# Substitutions in a minibinder against a terminase

The target was a terminase from Pseudomonadota, possibly a single domain of it.

Target sequence: MRTMNYADWMKEGIRRFGPDQMDWRFVCPSCGHIANLQDWKDAGASSRQAAFSCVGRYLNDPVVSKNTFKNTGGPCDYAGGGLIGLNPVEIVMEGERNTRVFEFADA

Starting binder sequence: NNNERVTIKELRKEFKELVKDVKKEMKEHGVSKKKIKEIVKELKKQFKKFLKKLEKLGKKSISFGQFLIQAMLFRGMVQVMAQ

Predicted structure:
């Protein structure tokens, strides 16, 4: 588990992937699958679902459930709304509530 | 492709839907009625702070990518507050 302040987290996203957040790549904490925000949009996830649940939830592929919590490279059906606290990066928001997010993938 | 813009009006609409979604998720996962109310109250406060920051910067819209990131951050706040 890792803690970052918001400014450093934003700088790291830009450093790895550039200024277009649609290119930012995240790792599902359940299965290890890597997707960018565009992949969630292309899969049909709502704007409220990107990078909080595995992209596999939106892919209409029944085998995804076999990958959940298995670190197989996925994708899987992990749901961040399940409240199990699996998101590994805590972001300290200056003057605000902290948040928990998926880990950035390598560029 | 971060061409799409999201207006303040659209942000308010999307946030209302986000609140509905997280309330349902919390209820389904056994979070108490009292705790849900506290979390939703705090989440609305954080959204108001976010909108005030945009207003201070003179922004009437944000990119779609920025919007997705912000929604993700709000969802993560619920995860923290519920645990």
């Amino acid at each position: 588990m890792r803690t970052m302040n918001y400014a450093d987290w934003m700088k790291e996203g830009i450093r790895r992937f550039g200024p277009d957040q649609m290119d930012w790549r995240f790792v599902c904490p359940s299965c290890g699958h890597i997707a960018n925000l565009q992949d969630w949009k292309d899969a049909g996830a709502s704007s409220r679902q990107a990078a909080f649940s595995c992209v596999g939830r939106y892919l209409n592929d029944p085998v995804v459930s076999k990958n959940t919590f298995k670190n197989t490279g996925g994708p899987c059906d992990y749901a961040g709304g399940g409240l199990i606290g699996l998101n590994p990066v805590e972001i300290v928001m200056e003057g605000e509530r902290n948040t928990r997010v998926f880990e950035f993938a390598d560029a | 492709n971060n061409n799409e813009r999201v207006t303040i009006k659209e942000l308010r609409k999307e946030f209302k839907e986000l609140v509905k979604d997280v309330k349902k998720e919390m209820k389904e996962h056994g979070v108490s009625k009292k705790k849900i109310k506290e979390i939703v109250k705090e989440l609305k406060k954080q959204f108001k702070k976010f909108l005030k920051k945009l207003e201070k910067l003179g922004k009437k819209s944000i990119s779609f990518g920025q919007f997705l990131i912000q929604a993700m951050l709000f969802r993560g706040m619920v995860q923290v507050m519920a645990q």

All structures and effects of sequence changes were inferred from computational predictions, and none was measured.

1. G65Y replaced a glycine in the binder's third helix that grazed target Gln21, Met22 and Leu37. With this substitution, predicted affinity fell steeply. The tyrosine hydrogen-bonded to target Asp20 and lay against Gln21, but binder Glu4 lost its salt bridge to target Lys41. The ring was probably too bulky for so close an approach.

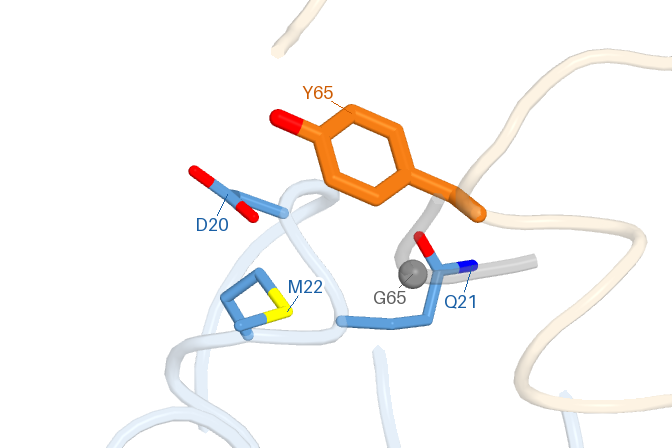
G65Y beside target Asp20, Gln21 and Met22, with the old side chain gray, the new one orange and target residues blue. Dashes in these pictures mark polar contacts in a single prediction; only those that persist from model to model count as bonds in the text.

2. V22M + Q46E + M72Q + L73F altered a noncontacting valine, a glutamine against target Glu96 and Arg97, and neighbouring residues that together covered target Tyr6, Trp9, Phe26, Ala51, Thr99 and Val101. The mutant was predicted to bind far worse, and no reliable complex emerged. Putting polar Gln72 on a hydrophobic patch was one plausible cause.

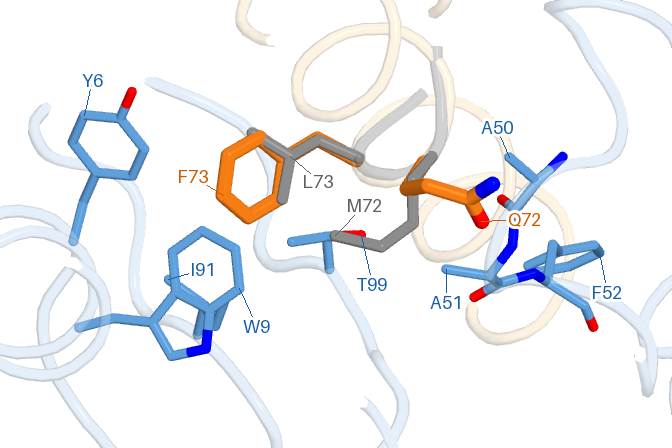
M72Q and L73F overlaid on the earlier pose, near target Tyr6, Trp9 and Phe52.

3. L73H changed only the leucine that touched target Tyr6, Trp9 and Thr99, with a backbone hydrogen bond to Thr99. Binding was expected to decrease relative to the starting design. Histidine kept all these contacts, which suggested that its polar ring suited the site less well than an aliphatic chain.

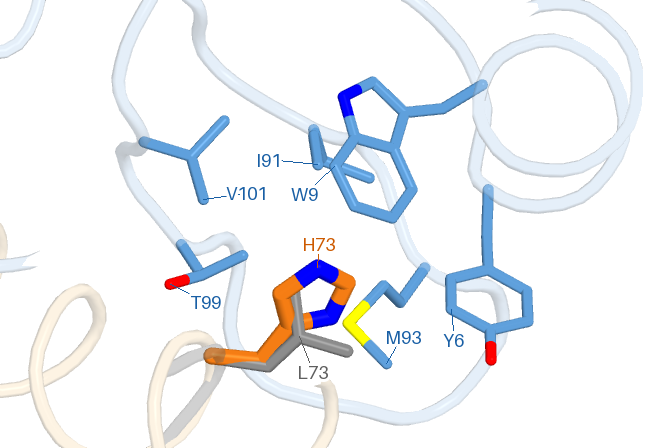
L73H among target Tyr6, Trp9, Met93 and Thr99.

4. A71M lengthened a third-helix residue that just reached target Ser47 and Arg48. Predicted affinity climbed, and this mutant became the working design. Methionine rested against target Ser47, which binder Phe64 no longer touched, and binder Gln79 gained contact with target Phe52. The flexible chain probably filled space that alanine had left open.

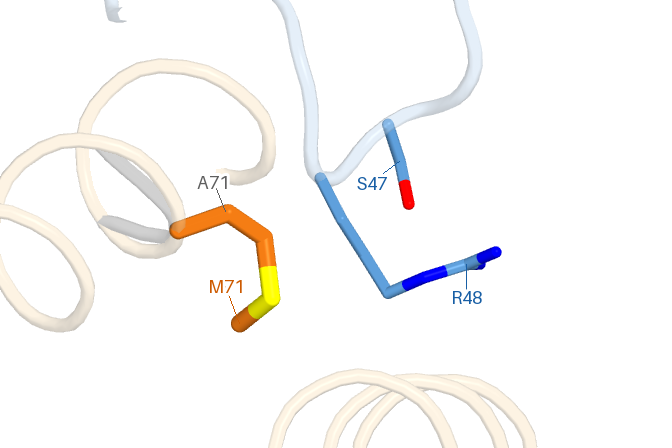
A71M beside target Ser47 and Arg48.

5. N2H altered a residue near the binder's amino terminus, in marginal contact with target Asp20 and Met22. The mutant was predicted to bind about as well as the working design and was not retained. Histidine hydrogen-bonded to target Asp20 and Gln38, but such bonds from a loose end may gain little over bonds to water.

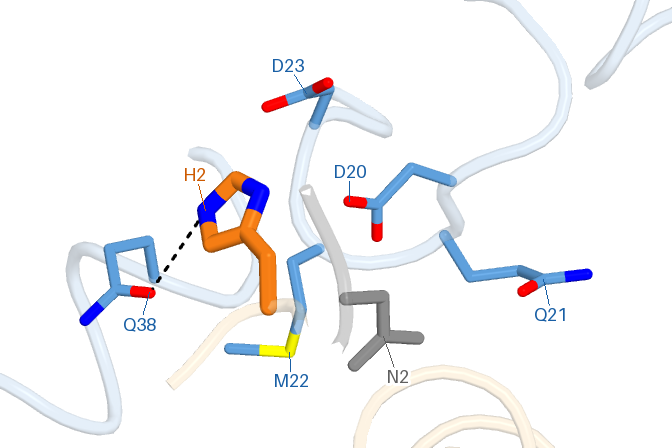
N2H near target Asp20, Met22 and Gln38.

6. H29T + F64D + F67L + L73N replaced residues touching, respectively, target Gly82, Met22 and Lys41, Ser47, and Thr99. Binding was expected to drop far below that of the working design. Asp64 formed a salt bridge with target Lys41 but gave up Met22, while the other new residues kept their partners. Lost nonpolar surface at binder positions 64 and 73 may have outweighed the ion pair.

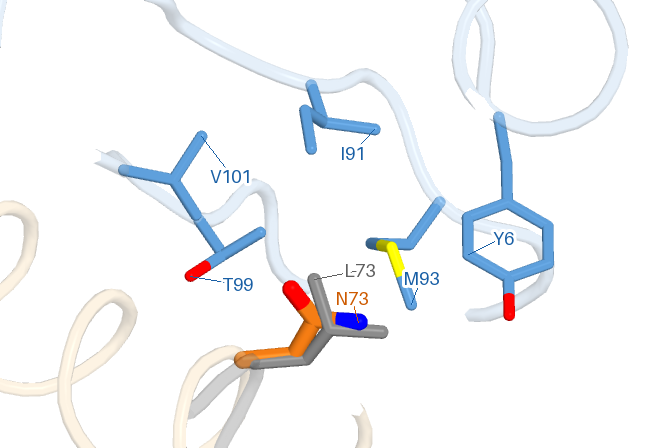
L73N among target Tyr6, Met93 and Thr99.

7. N2Y returned to the asparagine that skimmed target Asp20 and Met22. Predicted affinity was preserved, and the working design stood. Tyrosine leaned on target Asp20 to no evident benefit, again suggesting a peripheral position.

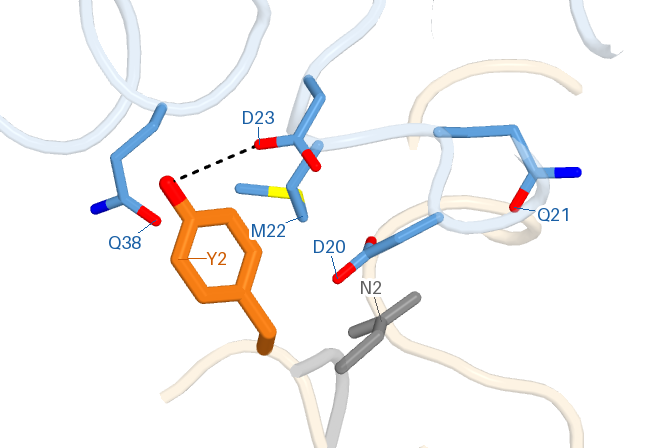
N2Y near target Asp20 and Met22.

8. In V31P + R75H + Q79N + M81A, Val31 and Met81 had only brushed target Leu83 and Arg97, respectively. Arg75 and Gln79 had touched target Phe52 and hydrogen-bonded to the backbone of Arg48 and Gly80, respectively. The mutant was predicted to bind far worse. Both bonds survived, and Asn79 added one to target Tyr78 while leaving Phe52. Binder Glu42 lost its salt bridge to target Arg97, so the shorter side chains may have shifted the whole fit.

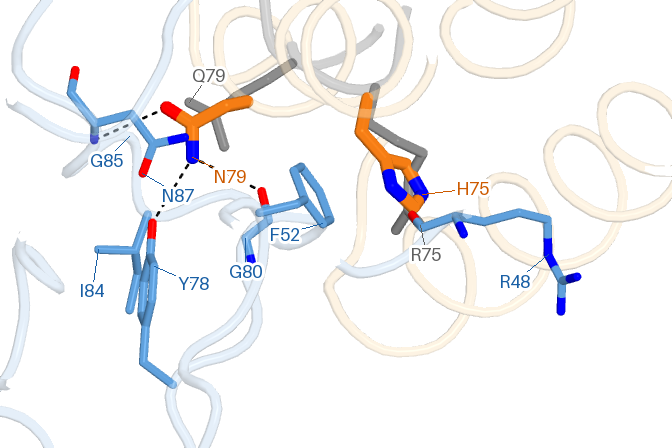
Q79N and R75H near target Arg48, Phe52, Tyr78 and Gly80.

9. V31I + L73I + Q79E changed the valine near target Leu83, the leucine on target Thr99, and the glutamine contacting target Phe52, Gly80, Gly85 and Asn87. Binding was expected to increase, and the mutant became the working design. Ile31 met target Leu83, Ile73 touched Tyr6 as well as Thr99, and Glu79 lay against Phe52 and Leu83 without the bond to Gly80. Closer nonpolar packing was a possible reason, though no substitution was isolated.

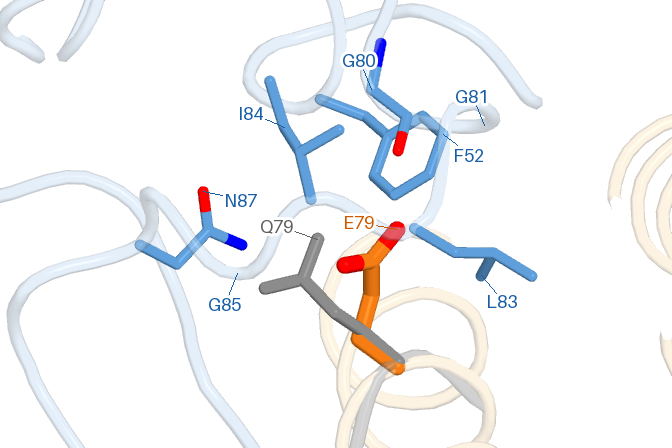
Q79E near target Phe52, Gly80 and Leu83.

10. N2H + K59I + F64Y altered the asparagine now resting on target Met22, a noncontacting loop lysine, and the phenylalanine against target Met22 and Lys41. Predicted affinity held level, and the mutant was set aside. His2 again bonded to target Asp20 and Gln38, Ile59 made no contact, and Tyr64 kept the same partners. The added hydroxyl appeared to be tolerated.

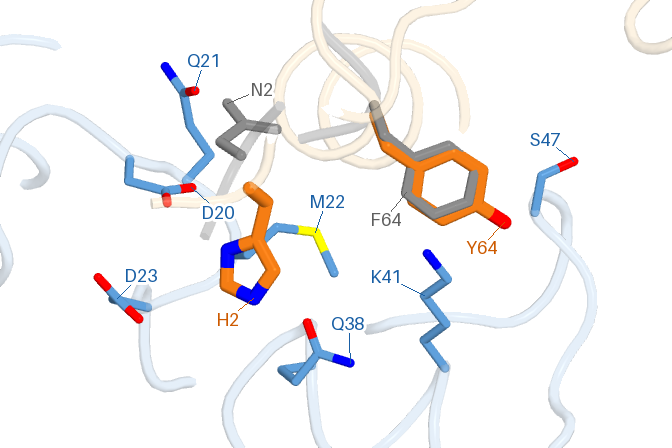
N2H and F64Y near target Asp20, Met22, Gln38 and Lys41.

11. N2H + L57K + F64Y + A82V repeated the substitutions at positions 2 and 64, and also changed a noncontacting second-helix leucine and an alanine against target Leu83. The mutant was predicted to bind better and became the working design. Of the new residues, only Tyr64 touched the target steadily, while binder Gly76 gained a backbone-to-backbone hydrogen bond with target Arg100. Comparison with mutant 10 pointed to L57K, A82V or the absence of K59I, but their contacts did not explain the gain.

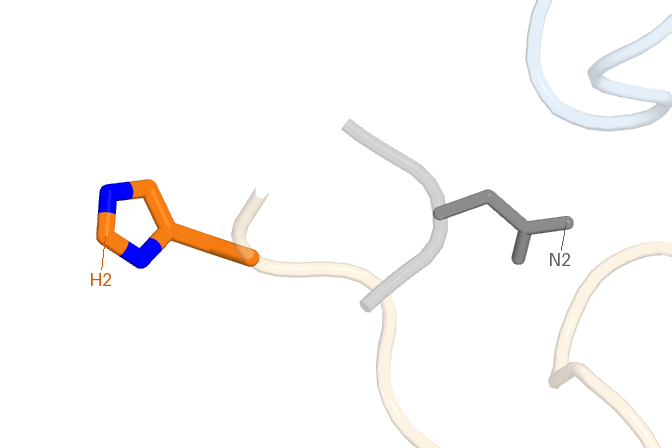
N2H, with the old binder overlaid on the new pose and no target residue near enough to be drawn.

12. E17Y + L68D + R75S replaced a glutamate against target Arg48, a leucine amid target Met22, Leu37, Ser47 and Ala50, and the arginine bridging target Arg48 and Phe52. Binding was expected to decrease greatly, and the complex could not be modelled reliably. A carboxylate in the largely nonpolar site of binder Leu68 would be costly to strip of water, although the other changes may have contributed.

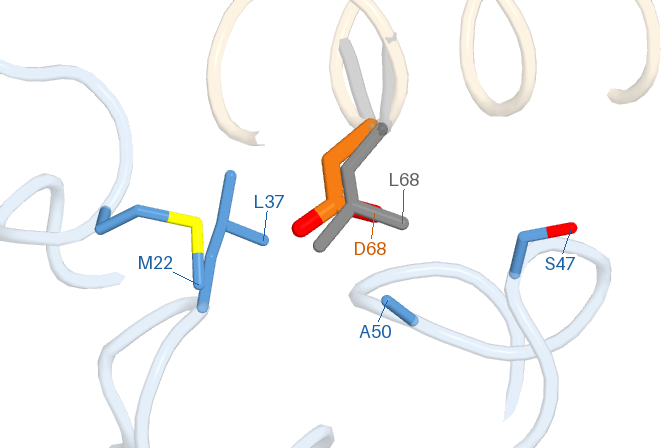
L68D overlaid on the earlier pose, among target Met22, Leu37, Ser47 and Ala50.

13. G65K + F67L + L68Q changed the glycine close to target Gln21, the phenylalanine on target Ser47, and the same leucine. Predicted affinity dropped sharply, leaving the binder's placement uncertain. Crowding at binder position 65 would agree with mutant 1, and unwelcome polarity at 68 with mutant 12.

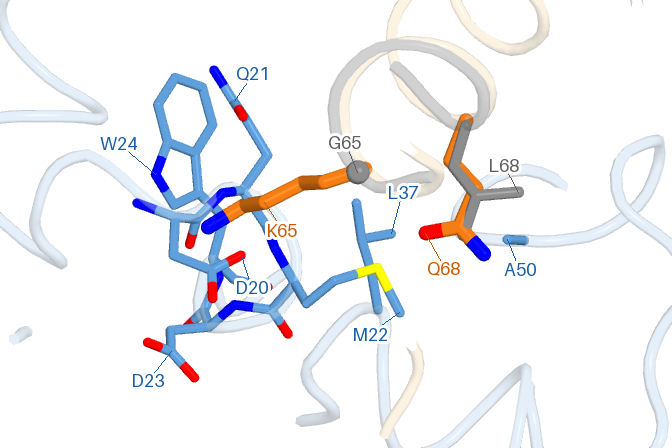
L68Q and G65K overlaid on the earlier pose, near target Gln21, Met22 and Leu37.

14. E42Y + L68R + M72R + G76A replaced the salt-bridge partner of target Arg97, the hydrophobic residues over target Leu37 and Trp9, and the glycine bonded to target Arg100. The mutant was predicted to bind far worse and had no dependable docked structure. Burying charged arginines among nonpolar target residues was the most obvious likely penalty.

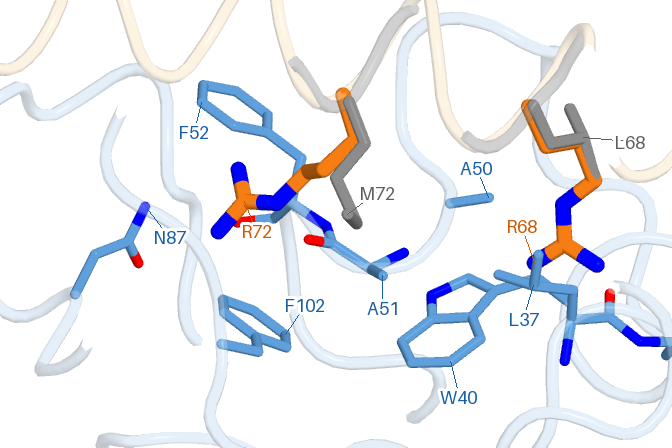
M72R and L68R overlaid on the earlier pose, near target Leu37, Trp40 and Phe52.

15. E25Q + G76M + E79R altered glutamates touching target Gly81 and Leu83, together with that same glycine. Binding was expected to fall far below that of the working design, and the model found no convincing arrangement. A side chain at binder position 76 may have kept the backbones apart, and Arg79 may have been repelled by target Arg100.

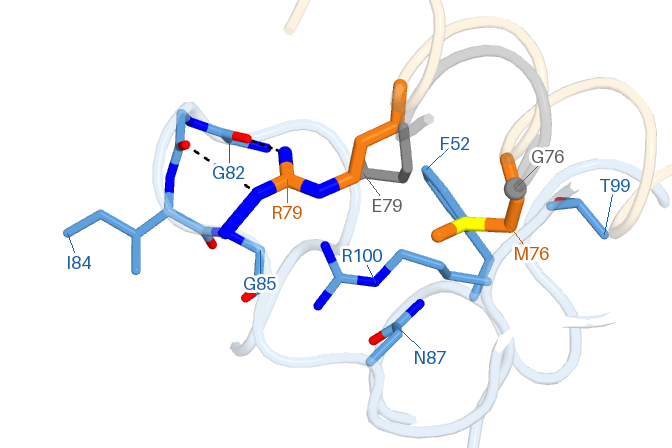
E79R and G76M near target Phe52, Leu83, Thr99 and Arg100.

16. Q46N shortened a second-helix residue lying against target Arg97. Predicted affinity was essentially unchanged, so the glutamine stayed. Asparagine touched target Glu96 and Arg97 and hydrogen-bonded to the latter's backbone. Either amide seemed adequate beside this charged loop.

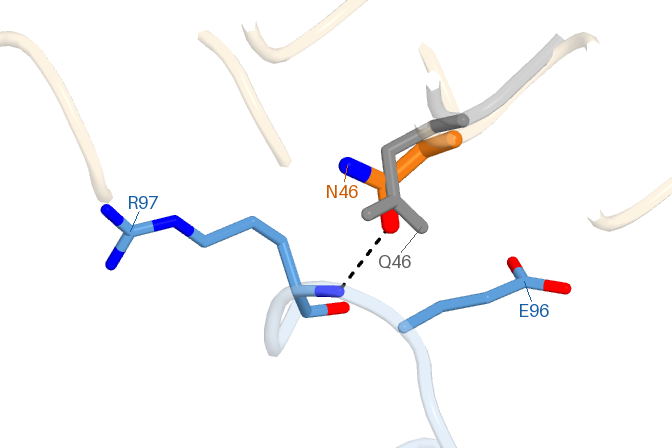
Q46N beside target Glu96 and Arg97.

17. E25S + E42L + F67Y + E79W replaced residues contacting target Gly81, Arg97, Ser47 and Leu83, respectively. The mutant was predicted to bind far worse. Ser25 and Tyr67 hydrogen-bonded to their target partners, and Trp79 spread over target Leu83, Gly85 and Arg100. However, the Arg97 salt bridge and the backbone bond from binder Gly76 both disappeared, and these losses may have outweighed the additions.

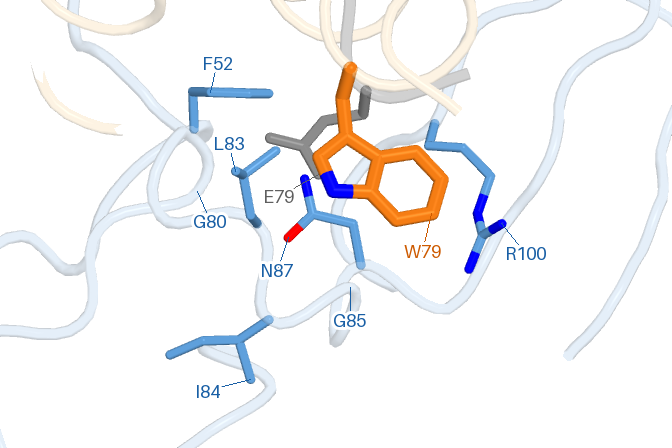
E79W near target Leu83, Gly85 and Arg100.

18. E4Y + E14Y + E42W + Y64F replaced glutamates paired with target Lys41, Arg48 and Arg97, respectively, and the tyrosine on target Met22 and Lys41. Binding was expected to decrease greatly. Tyr4 had no lasting contact, Tyr14 only grazed the target, and Trp42 lay against target Glu96 and Arg97. Phe64 kept its partners, which made the lost salt bridges the likelier cause.

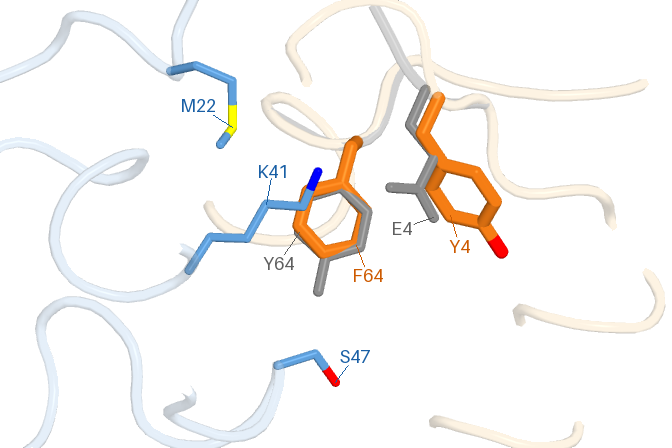
Y64F and E4Y near target Met22, Lys41 and Ser47.

19. E25K + Y64F + F67I + I73L changed the glutamate on target Gly81 and the third-helix residues on target Met22 and Lys41, Ser47, and Thr99. Predicted affinity fell steeply. Lys25 made only glancing contact, Ile67 kept target Ser47, Phe64 added it, and Leu73 added target Trp9. The contacts explained little, but since Phe64 and Leu73 had served in earlier working designs, suspicion fell on the charge reversal or the lost ring at 67.

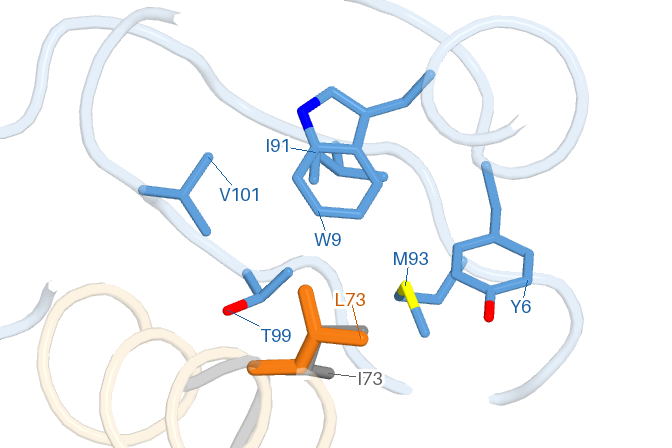
I73L among target Tyr6, Trp9 and Thr99.

The best design was mutant 11, which carried N2H + V31I + L57K + F64Y + A71M + L73I + Q79E + A82V. It had a confidently modelled interface and was predicted to bind far better than the starting design.

Final binder sequence: NHNERVTIKELRKEFKELVKDVKKEMKEHGISKKKIKEIVKELKKQFKKFLKKLEKKGKKSISYGQFLIQMMIFRGMVEVMVQ

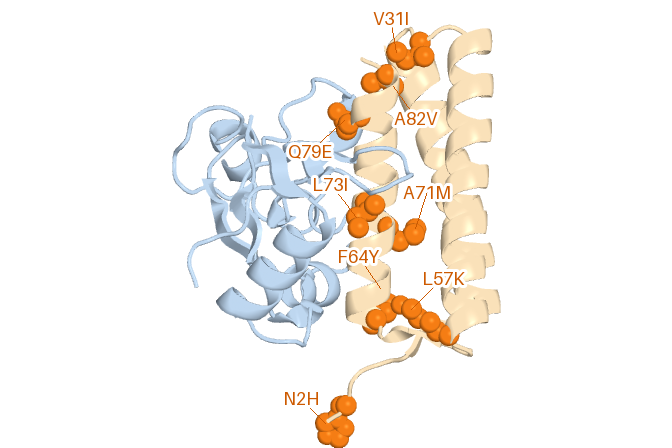
The final complex, with the target pale blue, the binder pale orange and side chains that differ from the start as orange spheres.

The predictions favored a binder whose third helix presented a hydrophobic face. Leu68, Ile69 and Met72 covered the target surface formed by Trp9, Met22, Phe26, Leu37 and Val101. They were flanked by an aromatic ring at binder position 64, Phe67 near target Ser47, and an aliphatic residue at 73 against target Thr99. Methionine at 71, beside target Ser47 and Arg48, was the only substitution with a predicted benefit on its own. Glycines at binder positions 65 and 76 appeared to allow close approach, while Arg75 bonded to the backbone of target Arg48.

Around this core, the predictions favored acidic partners for the target's basic residues: binder Glu4 for Lys41, Glu14 and Asp21 for Arg48, and Glu42 for Arg97. They disfavored bulk at 65 and histidine at 73. On the weaker evidence of combined substitutions, they also disfavored polar or charged side chains at 68 and 72, any side chain at 76, and loss of the salt bridges. Extra hydrogen bonds at the rim, from binder positions 2 and 46, brought no predicted gain.